# Side-chain swaps in a nanobody modelled against an IS200/IS605 family transposase

The target was an IS200/IS605 family transposase: MKKKTGYEYYTNRHSCFLLQYHIVLVTKYRHPVLTGDVKTAVYERINYVAESRGFNILELNGELDHIHLLIEANPQTPPSELVNVIKTQTSRKARKLYGDTLLKKYYWKPYFWSDSYFIATVSENTLDVVKNYIKNQGIK

The starting nanobody, numbered sequentially along its chain, was: EVQLVESGGGLVQPGRSLTLSCAASGFLSRFPDVGWYRQAPGKQRELVAAIVGSVIKYADSVKGRFTISRDNAKNSIYLQMNSLRPEDTALYYCAAERDNGDWNYWGQGTQVTVSS

Structure prediction before any mutation:
Amino acid sequence: MKKKTGYEYYTNRHSCFLLQYHIVLVTKYRHPVLTGDVKTAVYERINYVAESRGFNILELNGELDHIHLLIEANPQTPPSELVNVIKTQTSRKARKLYGDTLLKKYYWKPYFWSDSYFIATVSENTLDVVKNYIKNQGIK
Amino acid sequence: EVQLVESGGGLVQPGRSLTLSCAASGFLSRFPDVGWYRQAPGKQRELVAAIVGSVIKYADSVKGRFTISRDNAKNSIYLQMNSLRPEDTALYYCAAERDNGDWNYWGQGTQVTVSS
Repeated sequence: MKKKTGYEYYTNRHSCFLLQYHIVLVTKYRHPVLTGDVKTAVYERINYVAESRGFNILELNGELDHIHLLIEANPQTPPSELVNVIKTQTSRKARKLYGDTLLKKYYWKPYFWSDSYFIATVSENTLDVVKNYIKNQGIK
Repeated sequence: EVQLVESGGGLVQPGRSLTLSCAASGFLSRFPDVGWYRQAPGKQRELVAAIVGSVIKYADSVKGRFTISRDNAKNSIYLQMNSLRPEDTALYYCAAERDNGDWNYWGQGTQVTVSS
């Protein structure tokens, strides 16, 4: 099943779809852990998860304590599963490599992300506005 | 669906070098993360070196002496071990990951013994 970018729709055997989400993930206790090698490993893992599952990342950016993700998914992946896969895999990588080093001063337990998250659908009419908002994260 | 086989271990004198190799039976390019672990008798398995996407991490005890590399065209992972010490004596395992964020694939290990 192939994805086409922009305002074109995806197709599979049973559906024609365009499922665009704006997701915000916040670090546990808002600690500023998304920097240096931790940020690189987390961002690269998000791209890897998207590629391996056939999702399309339109924007990924953020600050030291959160990320914004604009992503196109499919009908087979519920929104909660999409978020859970991203949170679980990125947390495992960050904790496995940096849990006893860079992250130790912030977390006394194997934390990384807050339990809560934000997710909303994005309409075609507002897509460019959301993309520009996300693209400008971290520019200051 | 990948099998990992380590080679290149052996008995060496302190201060000498060894290169460990790990052959993968599948397409190594599909694995974003690869690494080397070691386990001495009576101790827990510990990370030696890893390539995690574009990030490379070394244990403090080997930093500056060991170098991890990978050659996706040859489906191989390498560990260059220079200035070997008796404390480096261990069974060395290579590992790979692509599925769930944990090291899912492990070799059976190759023994490195550093002794006078």

All structures and effects described here were predicted by a structural model and, though plausible, have not been verified by measurement.

1. The predicted effect of V55K was weaker binding. In the binder's CDR2, V55 had rested against target D37 and T40. Lysine kept the T40 contact and formed a salt bridge with D37, but binder D33 lost its packing on target K93, binder E97 its salt bridge to that lysine, and binder K57 its packing on target L97. These losses may have outweighed the new charge pair.

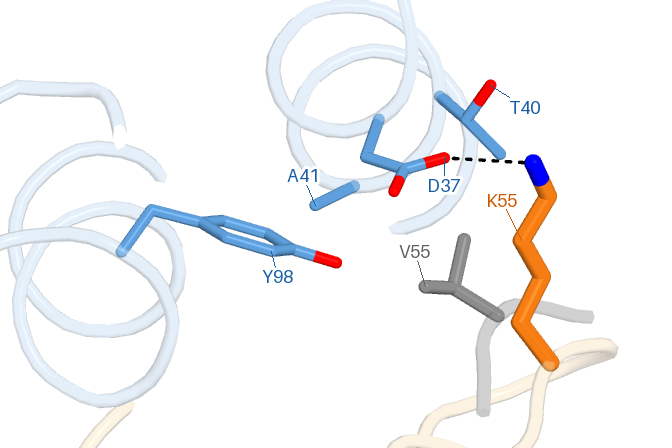
V55K, with the old side chain in gray, the new one in orange, and target D37, T40, A41 and Y98 in blue. These views use one predicted model apiece and draw its polar contacts as dashes; some don't hold up in repeat predictions, and the text doesn't count them.

2. R30F+W103Y, when placed in the running best, seemed highly unfavorable to predicted binding. Binder R30 in CDR1 had only grazed target Y48, while binder W103 in CDR3 had lain against target K96. The candidate could not be placed reliably on the target. A smaller ring may have covered the lysine less well, but neither swap was tested alone.

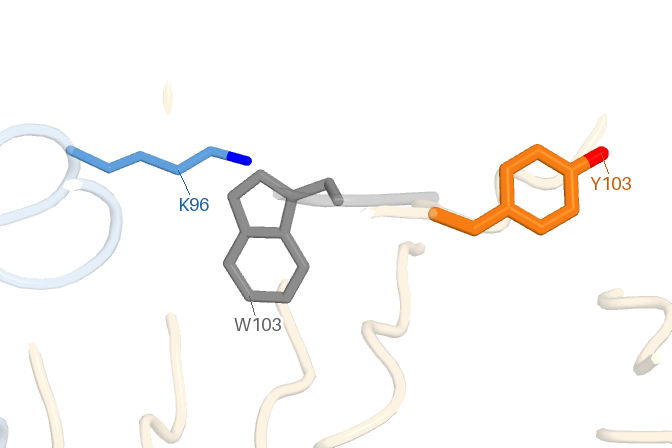
W103Y, overlaid on the earlier pose, beside target K96.

3. According to the prediction, the N100L variant bound far worse than the running best. Binder N100, in CDR3, had made a backbone hydrogen bond to target R92. Leucine could in principle keep such a bond, and no dependable pose emerged, so the contacts did not explain the loss in this background.

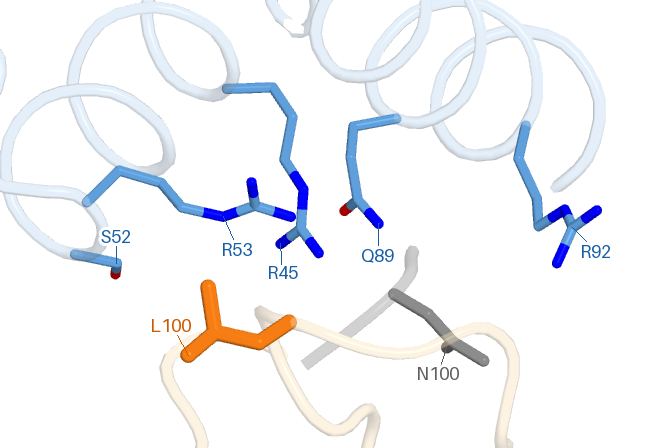
N100L with target R45, S52, R53, Q89 and R92.

4. The model's output for D99K was severely impaired binding. Binder D99, in CDR3, had formed a backbone hydrogen bond to target Q89, and the variant had no trustworthy pose. Reversing the charge near target R45 plausibly introduced repulsion on an already basic surface.

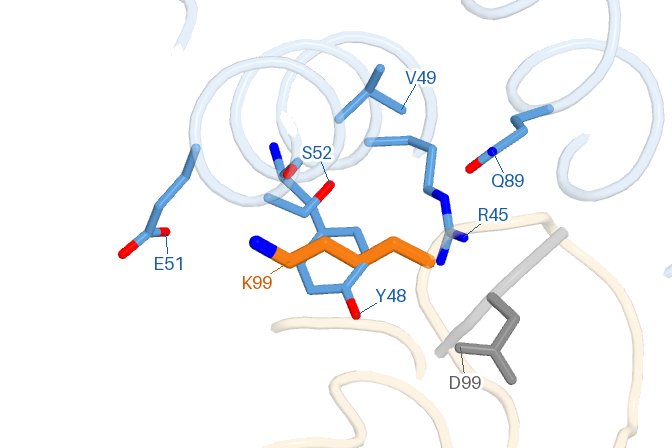
D99K, overlaid on the earlier pose, among target R45, Y48, E51 and Q89.

5. Judged against the running best, N100D+G101E conferred greatly diminished predicted binding. Next to binder N100 and its backbone bond to target R92, binder G101 had lightly brushed target R45, Q89, R92, K93 and K96. Acidic side chains might seem suited to such neighbors, yet the complex became uncertain. Glutamate may have crowded the site or distorted a turn that needed glycine, although its effect could not be separated from the aspartate's.

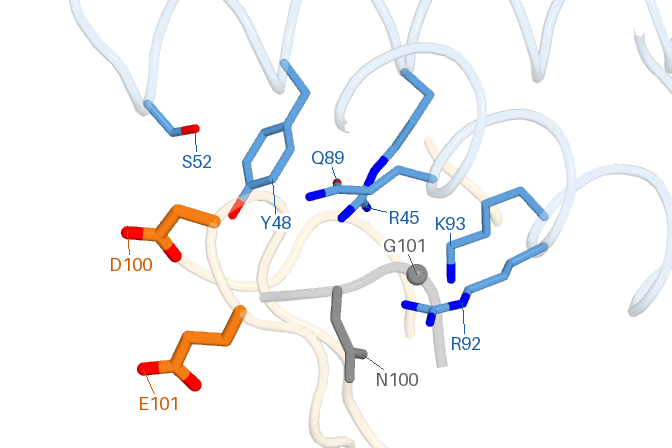
N100D+G101E, overlaid on the earlier pose, with target R45, Q89, R92 and K93.

6. My reading of the prediction for D99Q was a probable large loss in affinity. The candidate's placement was too doubtful to tell whether the backbone bond to target Q89 survived. Since a neutral amide had now fared badly as well as lysine, the charge or short reach of binder D99 probably mattered in itself.

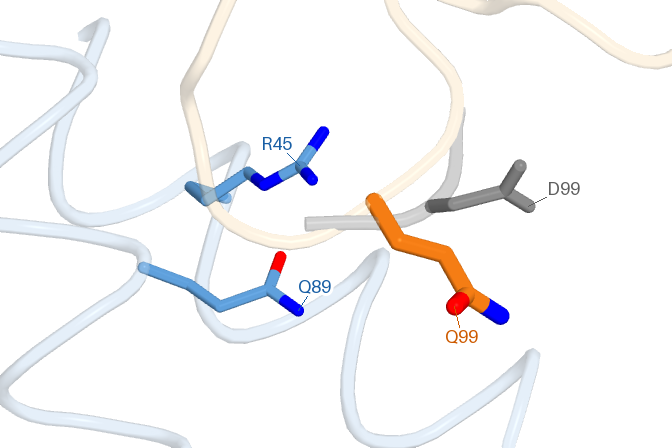
D99Q with target R45 and Q89.

7. The predicted effect of D33W was much weaker binding. Binder D33, in CDR1, had formed salt bridges with target R45 and K93 and also packed against the latter. Tryptophan removed the charge and added considerable bulk, either of which could explain why the model found no convincing arrangement.

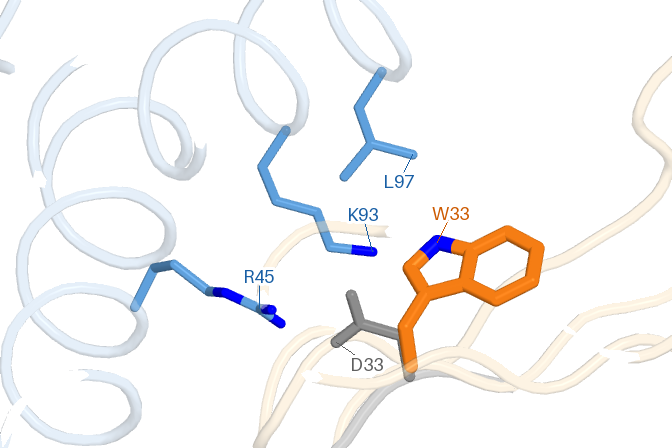
D33W, overlaid on the earlier pose, near target R45, K93 and L97.

8. It seemed from the model that D33S was strongly unfavorable to binding, again leaving no reliable pose. Serine is small and polar but cannot form salt bridges with target R45 and K93. That both a small and a large neutral residue failed suggested that binder position 33 needed its carboxylate.

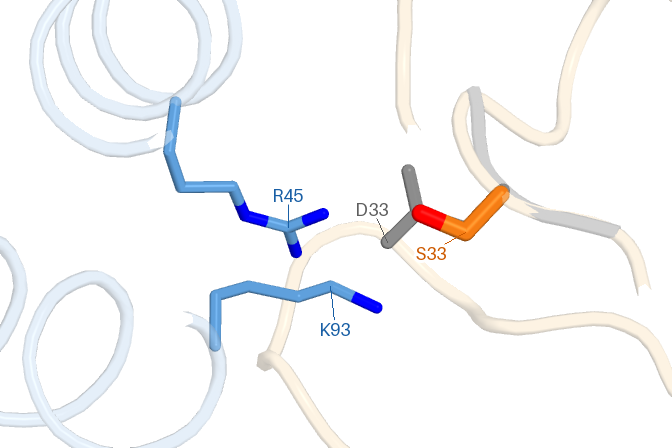
D33S, overlaid on the earlier pose, with target R45 and K93.

9. The R98K variant was predicted to bind far worse than the running best, which was still the starting nanobody. Binder R98, in CDR3, had made a backbone hydrogen bond to target Y48. Lysine preserved the charge, yet the candidate could not be positioned with confidence, a result the old contact did not explain.

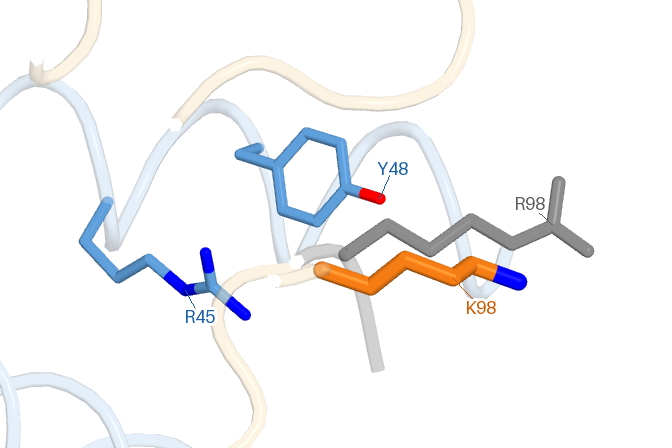
R98K, overlaid on the earlier pose, with target R45 and Y48.

10. For V52I+G53M, the model returned improved binding, and this candidate became the running best. In CDR2, binder V52 had packed against target L97, and isoleucine reached target K96 as well. Binder G53 had scarcely met target E44, whereas methionine lay against E44, R45 and Y48. Elsewhere, binder K57 gained a hydrogen bond to the backbone of target K96, and binder D102 settled against target R92. Binder S54 lost its backbone bond to target E44, and binder V55 left target D37 and T40. Added nonpolar contact with the tyrosine ring and the aliphatic stems of charged residues probably outweighed these losses, though neither swap could be credited alone.

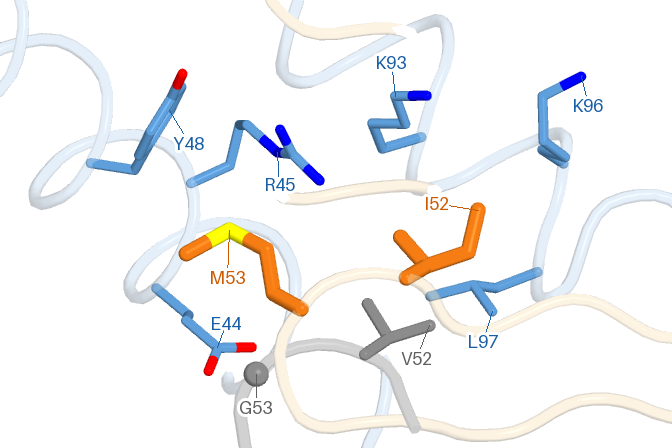
V52I+G53M with target E44, R45, Y48, K93, K96 and L97.

11. Relative to the new running best, P32W+D99F conferred sharply diminished binding in the model, with no credible pose. Binder P32, in CDR1, had packed against target Y48, and binder D99 had made its backbone bond to target Q89. Losing D99 had been costly before and may have sufficed here, so the effect of the tryptophan remained unknown.

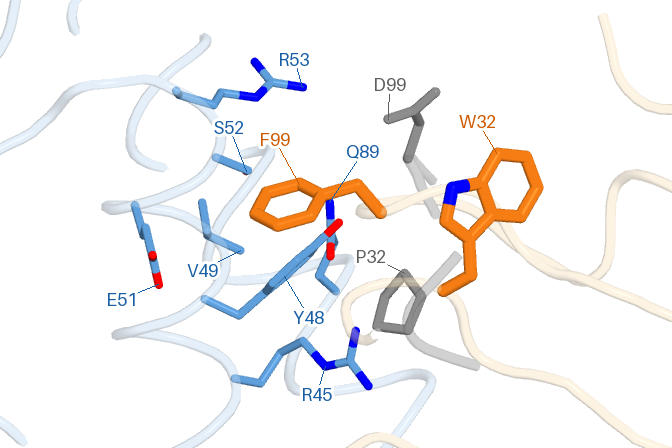
P32W+D99F, overlaid on the earlier pose, with target R45, Y48, V49, S52 and Q89.

12. The computed result for M53D was heavily impaired binding. Binder M53 had spanned target E44, R45 and Y48, and the aspartate variant had no well-defined placement. A short, charged side chain presumably gave up that packing and risked repulsion from target E44, despite the nearby arginine.

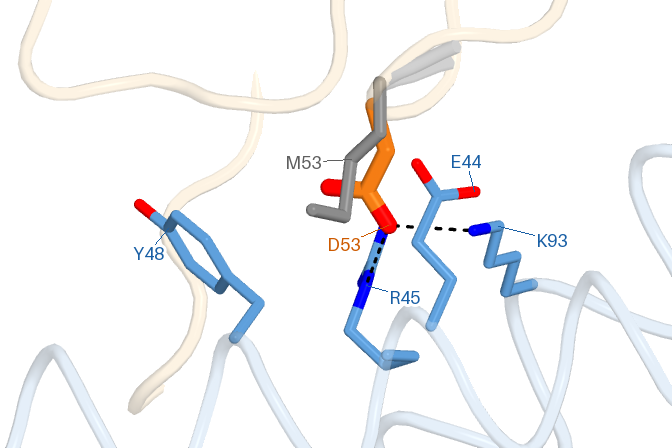
M53D with target E44, R45, Y48 and K93.

13. The expected effect of S54G+G101S was far weaker binding, and the predicted pose became unreliable. The first swap removed the hydroxyl of binder S54, which had hydrogen-bonded to target E44. The second added a side chain where binder G101 had skimmed target Q89, R92 and K93. Either could have been responsible, although both candidates that replaced G101 had now fared badly.

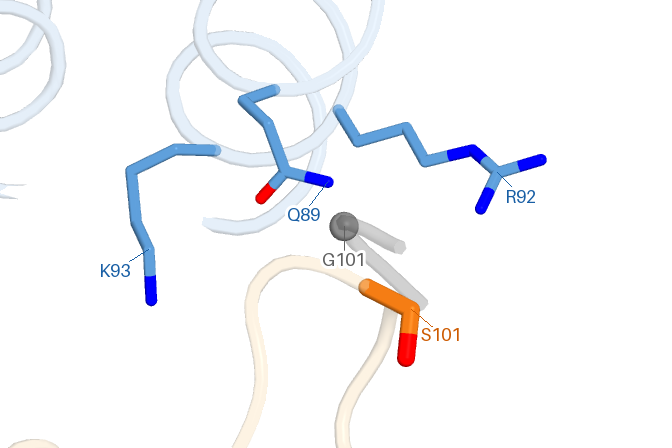
G101S with target Q89, R92 and K93.

14. Placed in the running best, K57G appeared favorable to predicted binding, and it was carried forward. Binder K57, in CDR2, had bonded to the backbone of target K96 and packed against target L97, whereas glycine hardly reached L97. Binder S54 regained its backbone bond to target E44, and binder V55 packed against target T40 and A41. Binder I52 lost its contact with target K96, while target K93 lost the packing of binder D33 and the salt bridge from binder E97. Removing a long, positive side chain may have let CDR2 sit more comfortably, but this mixed exchange did not clearly explain the gain.

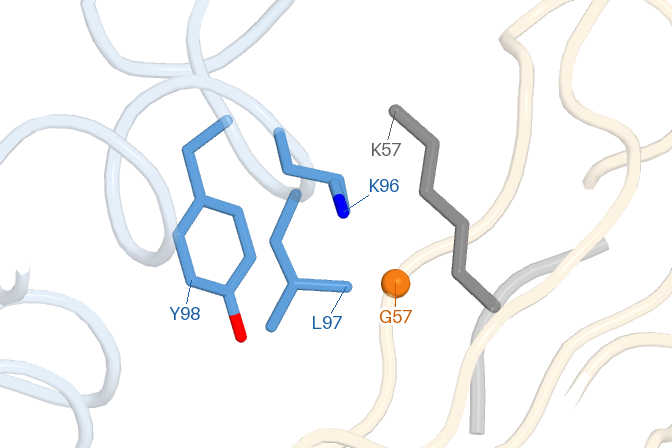
K57G with target K96, L97 and Y98.

15. According to the prediction, the N100V variant bound worse than the running best. By this stage binder N100 was extensively engaged, with hydrogen bonds to target R45 and S52, packing against target Y48 and Q89, and backbone bonds to target Q89 and R92. Valine retained only the packing. Binder E97 recovered its salt bridge with target K93, but binder I56 lost a backbone bond to target Y98. The short, branched side chain apparently surrendered polar contacts without reaching any new surface.

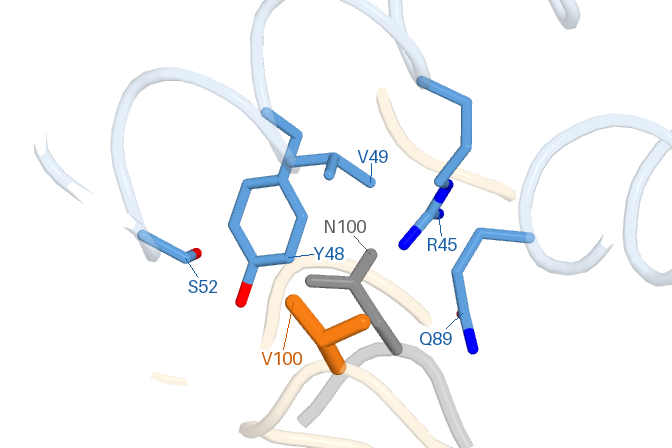
N100V with target R45, Y48, V49, S52 and Q89.

16. The model's output for I52N was greatly impaired binding, without a dependable pose. Binder I52 had rested on target K93 and L97. A polar amide was probably a poor partner for the leucine and the hydrocarbon stem of the lysine, since burying it would cost its hydrogen bonds to water.

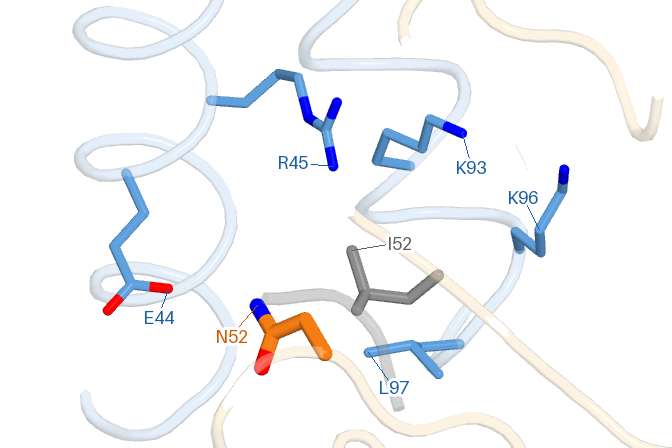
I52N, overlaid on the earlier pose, with target K93, K96 and L97.

17. Judged against the running best, N100L conferred improved predicted binding and was kept. Leucine gave up the asparagine's hydrogen bonds to target R45, S52 and R92, but kept the backbone bond to target Q89 and extended the packing from target Y48 and Q89 to V49, S52 and R53. Binder D102 regained its packing on target R92, and the backbone bond to target Y48 passed from binder R98 to D99. Binder E97 gained and binder I56 lost the same contacts as with valine, so leucine's longer reach was the likelier cause. The same swap had fared very badly in candidate 3, which suggested that its benefit depended on the intervening CDR2 swaps.

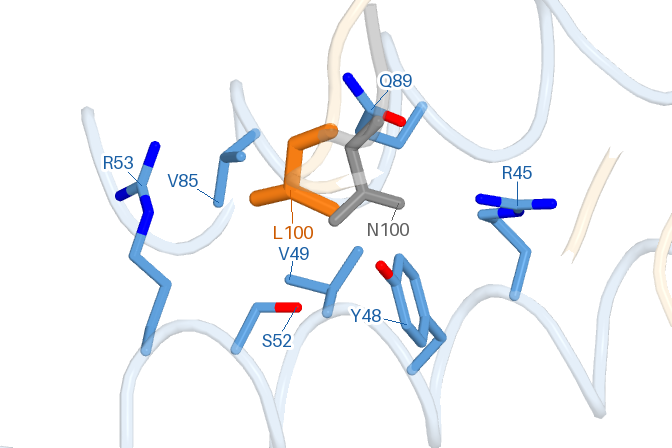
N100L with target Y48, V49, S52, R53, V85 and Q89.

The best design overall carried V52I+G53M+K57G+N100L. It was predicted to bind far better than the starting nanobody, through a confidently modelled interface.

Its sequence was: EVQLVESGGGLVQPGRSLTLSCAASGFLSRFPDVGWYRQAPGKQRELVAAIIMSVIGYADSVKGRFTISRDNAKNSIYLQMNSLRPEDTALYYCAAERDLGDWNYWGQGTQVTVSS

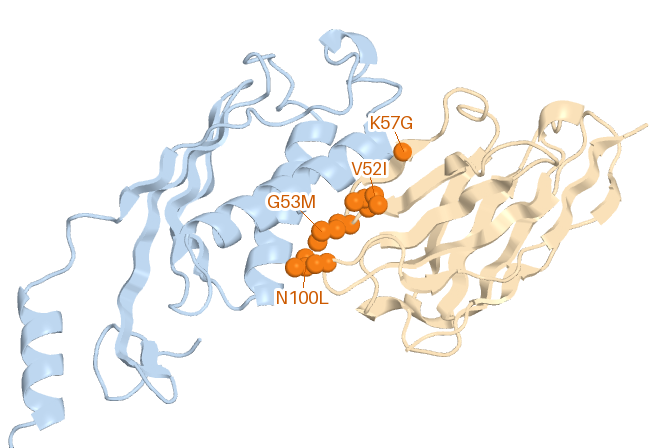
The final complex, with the target in pale blue, the binder in pale orange, and the side chains that differ from the start as orange spheres.

Taken together, the predictions favored a binder that combined a charged anchor with nonpolar packing on the target's helices. The anchor was acidic binder D33, paired with target R45 and K93 and supported by binder E97 at K93. In CDR2, they favored hydrophobic I52 against target K93 and L97, long, nonpolar M53 across target E44, R45 and Y48, and glycine over lysine at binder position 57. Binder S54 supplied hydrogen bonding to target E44, and binder V55 packed against target D37, T40, A41 and L97. With that CDR2 in place, leucine was preferred at binder position 100, reaching target Y48, V49, S52, R53 and Q89. Binder P32 on target Y48, binder W103 on target K96, and a salt bridge from binder D102 to that lysine rounded out the interface.

The predictions argued against replacing binder D33, R98 or D99, placing short polar residues at binder positions 52 or 53, or using lysine at 55 or valine at 100. Binder R30, P32, S54, G101 and W103 also seemed best retained, though less certainly, because they were only ever swapped alongside another residue.